Fitting a nanobody to an FkbM methyltransferase domain protein

This site poses a problem of mixed chemistry. Its helices offer greasy methionines, while its loops mingle phenylalanines with glycines and acidic residues. A binder has to cover the nonpolar surfaces without burying polar groups unpaired. The target is a methyltransferase FkbM domain-containing protein from Hyphomicrobiales, possibly just one domain of it, and the binder is a nanobody.

Target sequence: MKQVKGFWLPDHEEHLVPFLETGPEFAGGPTYQLHKLMAAMPFIRNFRTAVDVGAHCGLWSRPLGAMFSLVKAFEPIATHRECFHANVVPRDYGTFEFGVTLYSCALGDHDGSVSLHTGPSSSGDTYVQEGGEHNAVLKTLDSFGFADVDLIKLDCEGYELFAIKGGEKTIREQKPCIIVEQKPGKGKQFGLGDQDAVVLLQSWGAEVVKEISGDFICRWR

Starting nanobody: QVQLVESGGGLVQPGGSLRLSCAASGSISIFSIMGWYRQAPGKQRELVAHILGFGKIKYADSVKGRFTISRDNAKNTVYLQMNSLKPEDTAVYYCNEGDLFGGPNPLADDDEYASWGQGTQVTVSS

Here is the predicted structure of the unmutated complex.
Amino acid sequence: MKQVKGFWLPDHEEHLVPFLETGPEFAGGPTYQLHKLMAAMPFIRNFRTAVDVGAHCGLWSRPLGAMFSLVKAFEPIATHRECFHANVVPRDYGTFEFGVTLYSCALGDHDGSVSLHTGPSSSGDTYVQEGGEHNAVLKTLDSFGFADVDLIKLDCEGYELFAIKGGEKTIREQKPCIIVEQKPGKGKQFGLGDQDAVVLLQSWGAEVVKEISGDFICRWR
Amino acid sequence: QVQLVESGGGLVQPGGSLRLSCAASGSISIFSIMGWYRQAPGKQRELVAHILGFGKIKYADSVKGRFTISRDNAKNTVYLQMNSLKPEDTAVYYCNEGDLFGGPNPLADDDEYASWGQGTQVTVSS
Repeated sequence: MKQVKGFWLPDHEEHLVPFLETGPEFAGGPTYQLHKLMAAMPFIRNFRTAVDVGAHCGLWSRPLGAMFSLVKAFEPIATHRECFHANVVPRDYGTFEFGVTLYSCALGDHDGSVSLHTGPSSSGDTYVQEGGEHNAVLKTLDSFGFADVDLIKLDCEGYELFAIKGGEKTIREQKPCIIVEQKPGKGKQFGLGDQDAVVLLQSWGAEVVKEISGDFICRWR
Repeated sequence: QVQLVESGGGLVQPGGSLRLSCAASGSISIFSIMGWYRQAPGKQRELVAHILGFGKIKYADSVKGRFTISRDNAKNTVYLQMNSLKPEDTAVYYCNEGDLFGGPNPLADDDEYASWGQGTQVTVSS
């Protein structure tokens, strides 16, 4: 692990470094994409439980921990979880208690297992690939039975549709604000279109209120 | 910086109650972190409770179930309701204010990054 402004990253991670170096500080540390979280705030009804899918090194979970009573984070890559623990562990007295739980499974539309590959250009570019160098348990979001979910952040590098399908009960019953990444081509190996996750959410009654650099902010009526 | 003024301290018998108030000179934002700390003679200053604008609260284990922190943003005031007081609660109680955007140490025991009140004495004795 290496540090950038006190935030721990995998040794080979270079893509995130300039963003952490130049980004604003929040809750006592550097941030990544804080402007996207702030843009979603008007559409978050309460600050009870946030779900961070594809949590990586805790880039979103750390600021979310300062805002939400509970954060449920999912990161299947062990080296990313090591960094996550270093970044999100509560300090001595006078610091926040983040209320963060980190799960080692990936989220999808069924229970099982998946193989994962981390791309050469960024540790954040981790995606489902048969024969990948990492193995993970696959679970549905609904299998956890989370209550009081007010925000779900999804960044699964093309697996967002399946994670959303596996969370249908949670999402449709609790109507959280959803921030979902939809980048062109990421779902192609699964036969998906560029915005199939957003389209599914819209078919359930969600609306897109903002798009920022491939992240779609969705709310419910 | 915000100016903070504590009030509501005093002498009380064991089992009694007090309500501390901390009035801020400016608006308390949703990103503000309001805290109560205490310092007994010869001891280090310790956290009692803090409250974030988002509603997240932390209590020290020694006061859980007896003390309640709350904030009224319209009055720019934070409160500490202290019930079932014990002699070991005797201390000077300090209010402080930090900010989630306030640099590397937004909480609360660091004089560089937090505003502190002057303190109010709480004495619990028979």

All structures and binding effects here come from computer prediction, not from experiment. Residues are numbered sequentially along each chain, without an antibody numbering scheme. Each round alters the incumbent, the best design so far.

Round 1. Is the F31M/I33F variant predicted to be a stronger or weaker binder than the starting design? Result: Much weaker, and both changes are dropped. In the starting CDR1, Phe31 rests against the target's Phe26, Met38 and Met41, while Ile33 meets target Phe96. The variant cannot be placed with confidence. Losing one ring or crowding in another could be responsible.

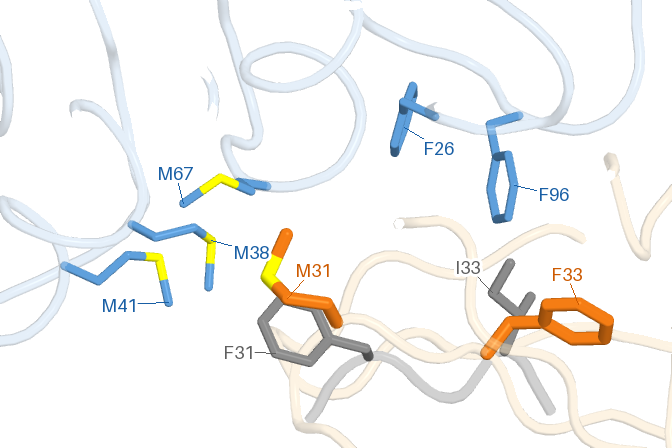
F31M/I33F near target Phe26, Met38, Met41 and Phe96, with old side chains gray, new ones orange and target residues blue. Throughout, dashed lines are the polar contacts of just the one model drawn; some don't hold up in repeat predictions, and the text doesn't count them.

Round 2. Would one expect F101D/P106L to bind less well than the incumbent? Result: Yes, it is predicted to bind far more weakly, so neither change stays. In CDR3, Phe101 lies against target Phe26, and Pro106 against target Ala27 and Gly28. No reliable pose emerges for the variant. Aspartate is a poor partner for an aromatic ring, and removing proline may loosen the loop, but these effects cannot be separated.

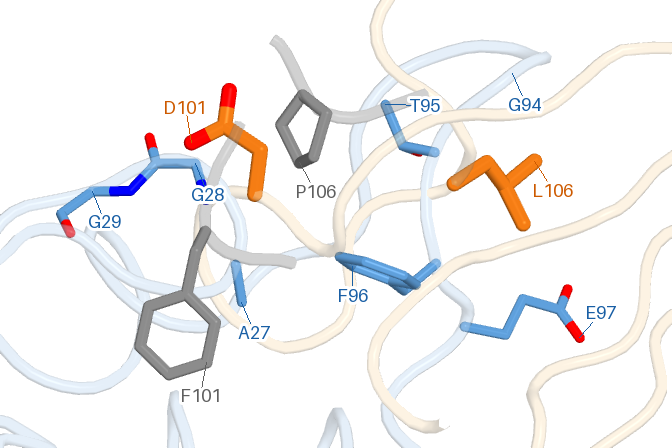
F101D/P106L laid onto the earlier pose, near target Ala27, Gly28 and Phe96.

Round 3. What is the predicted effect of P104L on complex formation? Result: It is favoured, and this variant becomes the incumbent. Pro104 in CDR3 only grazes the target, whereas Leu104 makes a backbone-to-backbone hydrogen bond with target Gly28. Binder Leu107 gains contact with target Phe98, although Leu100 leaves target Phe96 and Pro106 leaves Gly28. Leucine plausibly lets the loop settle into a better fit than rigid proline allows.

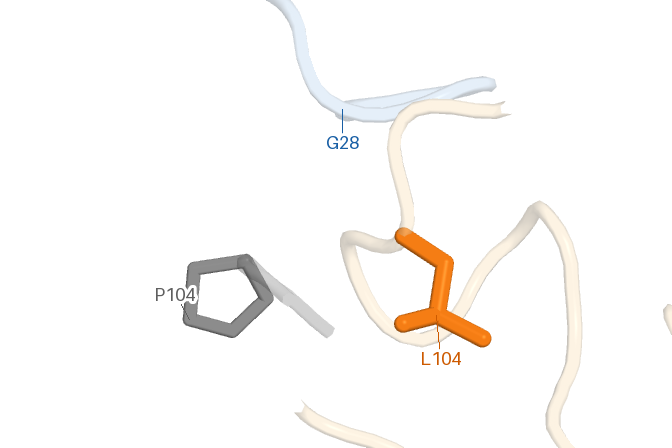
P104L beside target Gly28, with the old binder laid onto the new pose.

Round 4. Does N105D make a stronger or weaker predicted binder? Result: Neither; it is about level, and the incumbent stays. Asn105 in CDR3 only brushes the target, and aspartate makes no lasting contact. Binder Leu104 trades its hydrogen bond for packing against target Ala27 and Gly28, while Pro106 and Leu107 lose their respective contacts with target Ala27 and Phe98. The loop seems to have comparable ways of sitting here.

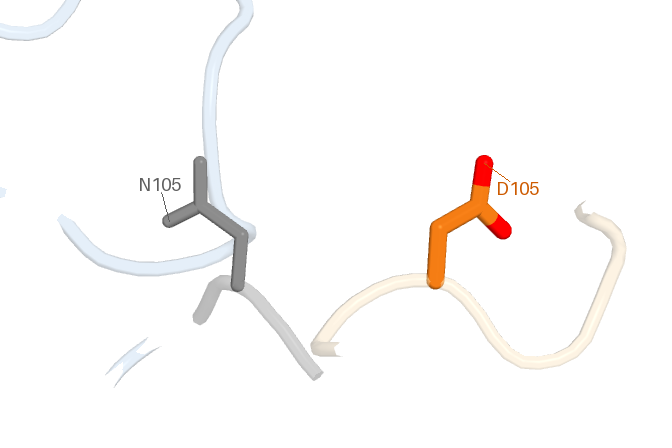
N105D, with the old binder laid onto the new pose and no target residue close enough to draw.

Round 5. Should F31M/P106T be expected to bind less well than the incumbent? Result: Yes, much poorer binding is predicted, and the pair is discarded. Binder Phe31 had covered target Phe26, Met38 and Met41, and Pro106 had touched target Ala27; now no dependable pose is found. Both positions have featured in earlier setbacks, but always with a second change, so neither can be blamed alone.

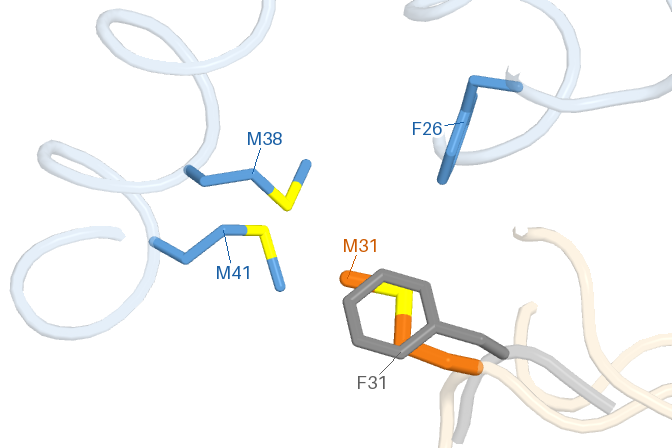
F31M beside target Phe26, Met38 and Met41.

Round 6. How is L52T/D99S predicted to affect complex formation? Result: It is favoured, and both changes join P104L in the incumbent. In CDR2, Leu52 had come to barely reach target Ala66; the smaller Thr52 packs against target Phe96, as binder His50 now does. Position 99 in CDR3 has no steady contact before or after. Binder Leu104, Pro106 and Leu107 rearrange their contacts as in round 4. Better cover of Phe96 or removal of a charge might explain the gain, and this round cannot say which.

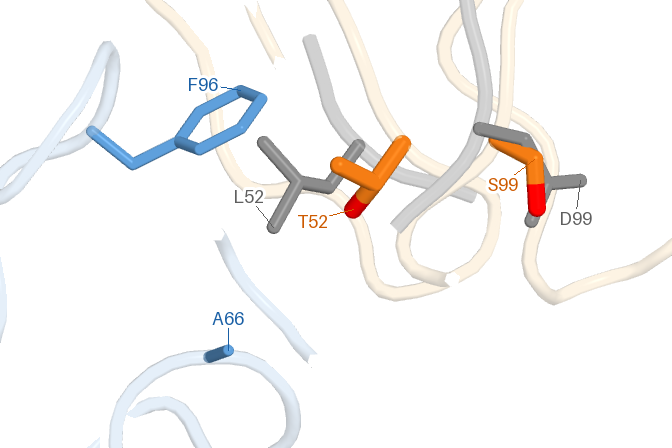
L52T/D99S with target Ala66 and Phe96.

Round 7. Is A114V modelled as a stronger or weaker binder? Result: Neither, roughly on par, so it is not kept. This CDR3 position stays clear of the target with either residue, so valine's extra carbons apparently have nothing there to cover.

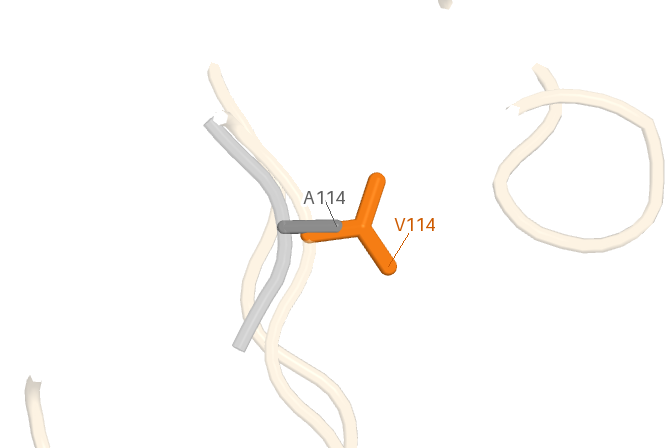
A114V, with no target residue near enough to show.

Round 8. Is F54M expected to bind less well than the incumbent? Result: Yes, its predicted binding is far weaker, and the incumbent stands. Phe54 in CDR2 nestles among the target's Met41, Phe47 and Met67. Methionine keeps the latter two but loses Met41, the pose shifts, and binder Leu104 leaves target Gly28. A flexible nonpolar chain seems unable to stand in for the flat ring.

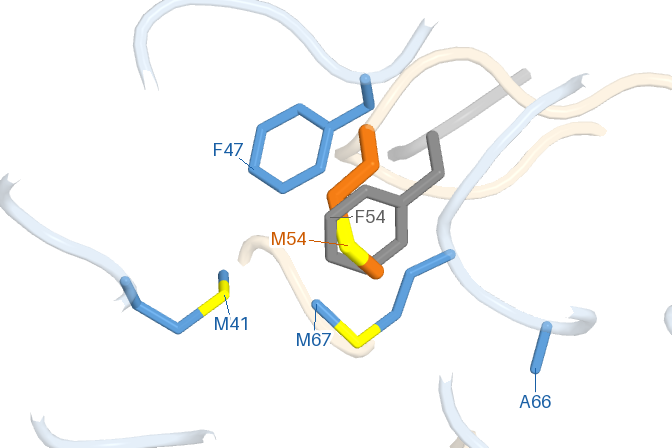
F54M among target Met41, Phe47, Ala66 and Met67.

Round 9. What is the forecast for complex formation with I57L/L100W? Result: It is strongly disfavoured, and neither change is adopted. Ile57 in CDR2 only skims target Phe96. Leu100 in CDR3 packs against target Phe26 and Ala27 and forms a backbone hydrogen bond with Ala27. The variant has no trustworthy pose. Tryptophan may be too bulky for that close approach, though I57L could contribute.

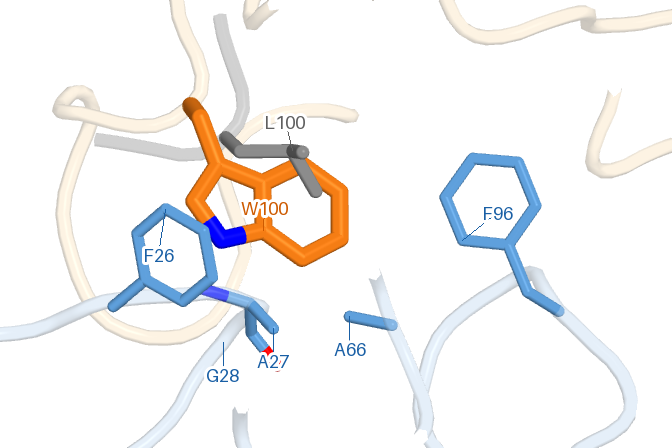
L100W laid onto the earlier pose, near target Phe26, Ala27 and Phe96.

Round 10. Is F54Y a stronger or weaker binder in the prediction? Result: Much weaker, so Phe54 stays. Tyrosine still meets target Met41, Phe47 and Met67, and the only contact lost is between binder Leu100 and target Ala27. That hardly explains so large a drop. Perhaps the hydroxyl fits poorly in this greasy spot; with round 8, this suggests a need for both ring shape and nonpolar character.

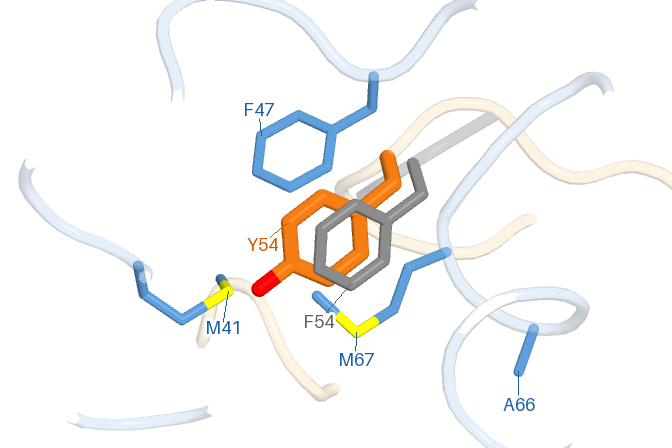
F54Y among target Met41, Phe47, Ala66 and Met67.

Round 11. Is N105D, made on the present incumbent, expected to weaken binding? Result: No, comparable binding is expected, and the incumbent is unchanged. Neither asparagine nor aspartate holds onto the target, so the added charge probably faces water.

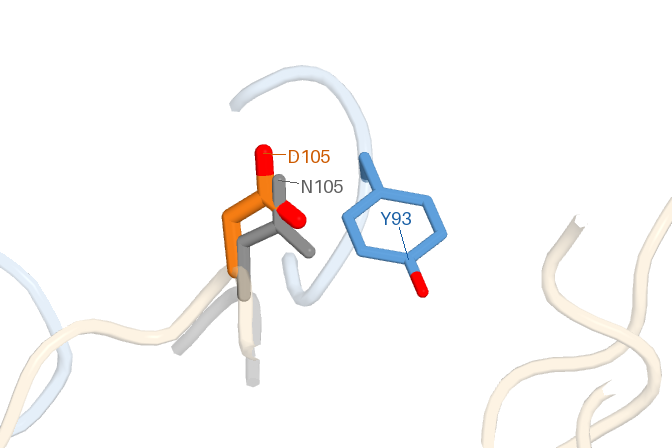
N105D near target Tyr93.

Round 12. What does D111N do to predicted complex formation? Result: It leaves it essentially unaffected and is not carried forward. This CDR3 position makes no steady contact, charged or neutral. Binder Phe101 picks up target Leu34, without evident benefit.

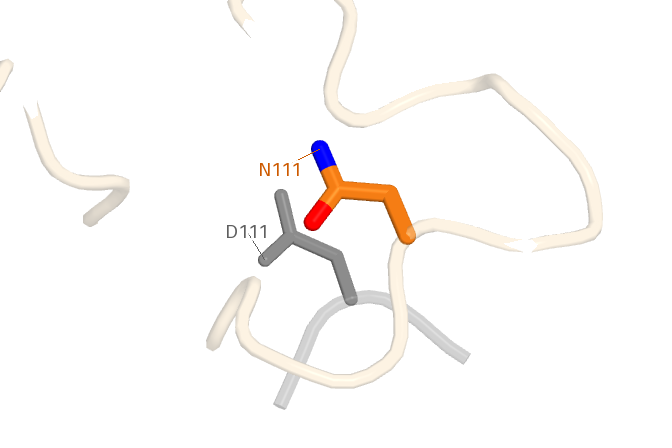
D111N, with no target residue within drawing range.

Round 13. Is N105D/D109E computed to bind more strongly or more weakly? Result: Neither, about the same, and the incumbent remains. Both CDR3 positions stay off the target, which probably explains why adding one acid and lengthening another matters little.

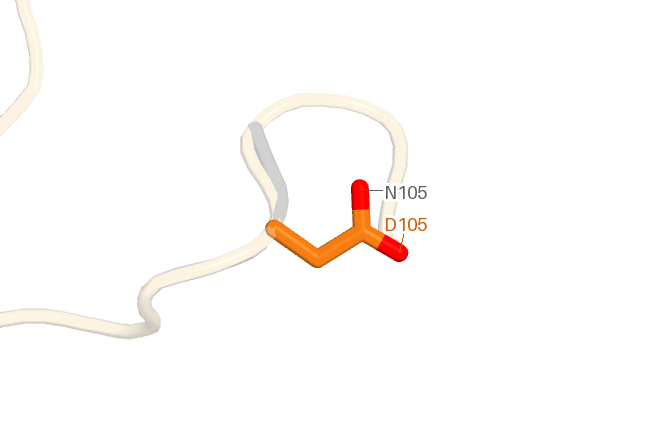
N105D, with no target residue close enough to appear.

Round 14. Would one predict poorer binding after T52L? Result: No, similar binding is predicted, and Thr52 is retained. Leucine packs against target Phe96 just as threonine does, and binder Leu104 adds contact with target Tyr93. Since this undoes half of round 6 at no clear cost, that gain probably owes more to D99S. Contacts do not explain why, though an effect on CDR3 shape is possible.

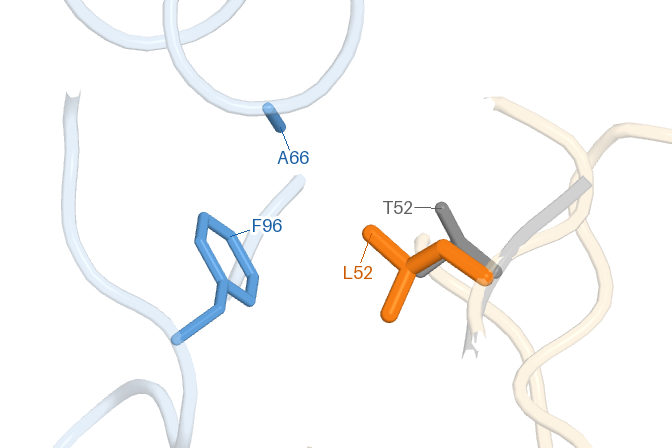
T52L beside target Ala66 and Phe96.

Round 15. How should L104Y affect complex formation, by prediction? Result: It is disfavoured, and the change is dropped. Binder Leu104 lies against target Ala27, Gly28 and Gly94, whereas tyrosine finds no steady contact. New hydrogen bonds from the backbone of binder Gly102 and Gly103 to target Glu25, and Phe101 reaching target Leu34, do not compensate. This glycine-rich surface seems to suit leucine better than a large polar ring.

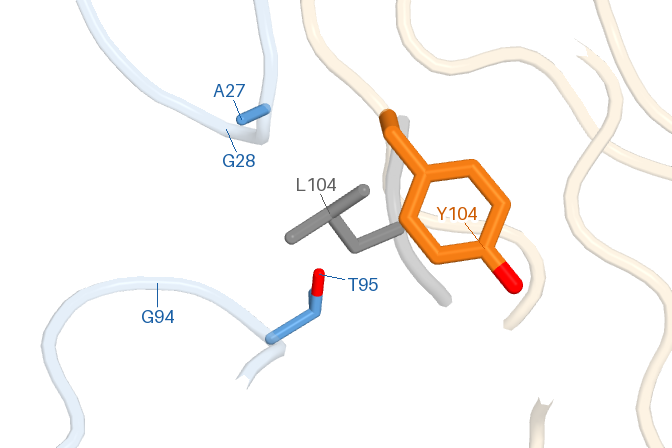
L104Y near target Ala27, Gly28, Gly94 and Thr95.

The best design overall is the one from round 6, carrying L52T/D99S/P104L. It is predicted to bind far better than the start, with moderate confidence in the modelled interface.

Final nanobody: QVQLVESGGGLVQPGGSLRLSCAASGSISIFSIMGWYRQAPGKQRELVAHITGFGKIKYADSVKGRFTISRDNAKNTVYLQMNSLKPEDTAVYYCNEGSLFGGLNPLADDDEYASWGQGTQVTVSS

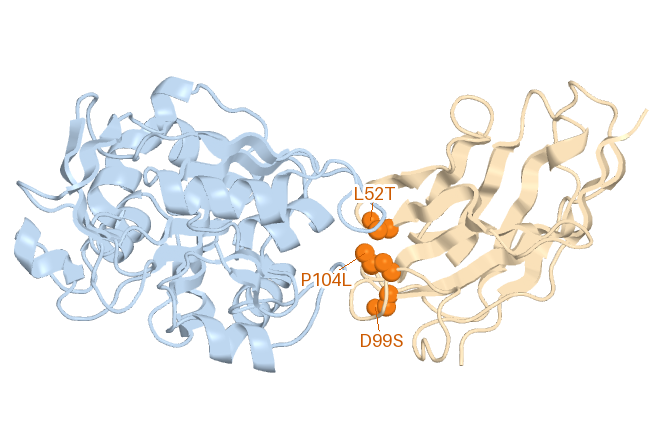
The final complex, with the target pale blue, the binder pale orange and side chains that differ from the start as orange spheres.

What does this target want from a binder? The predictions favour a largely nonpolar face. The clearest preference is phenylalanine at binder position 54, against target Met41, Phe47 and Met67. Binder Phe31, Leu100 and Phe101 gather around target Phe26 and look worth keeping, though they were only changed in pairs with other positions. Binder Ile33, His50 and either threonine or leucine at 52 cover target Phe96. In CDR3, leucine is favoured at 104, and probably serine over aspartate at 99.

Polar contacts complete the modelled interface, though none is tested in isolation: binder Lys56 bonds to the backbone of target Gly65 and Phe68, Lys58 forms a salt bridge with target Asp92, and the Leu100 backbone pairs with target Ala27. The predictions argue against methionine or tyrosine at 54 and tyrosine at 104, urge caution in replacing Pro106, and show little to gain from conservative changes at 105, 109, 111 and 114.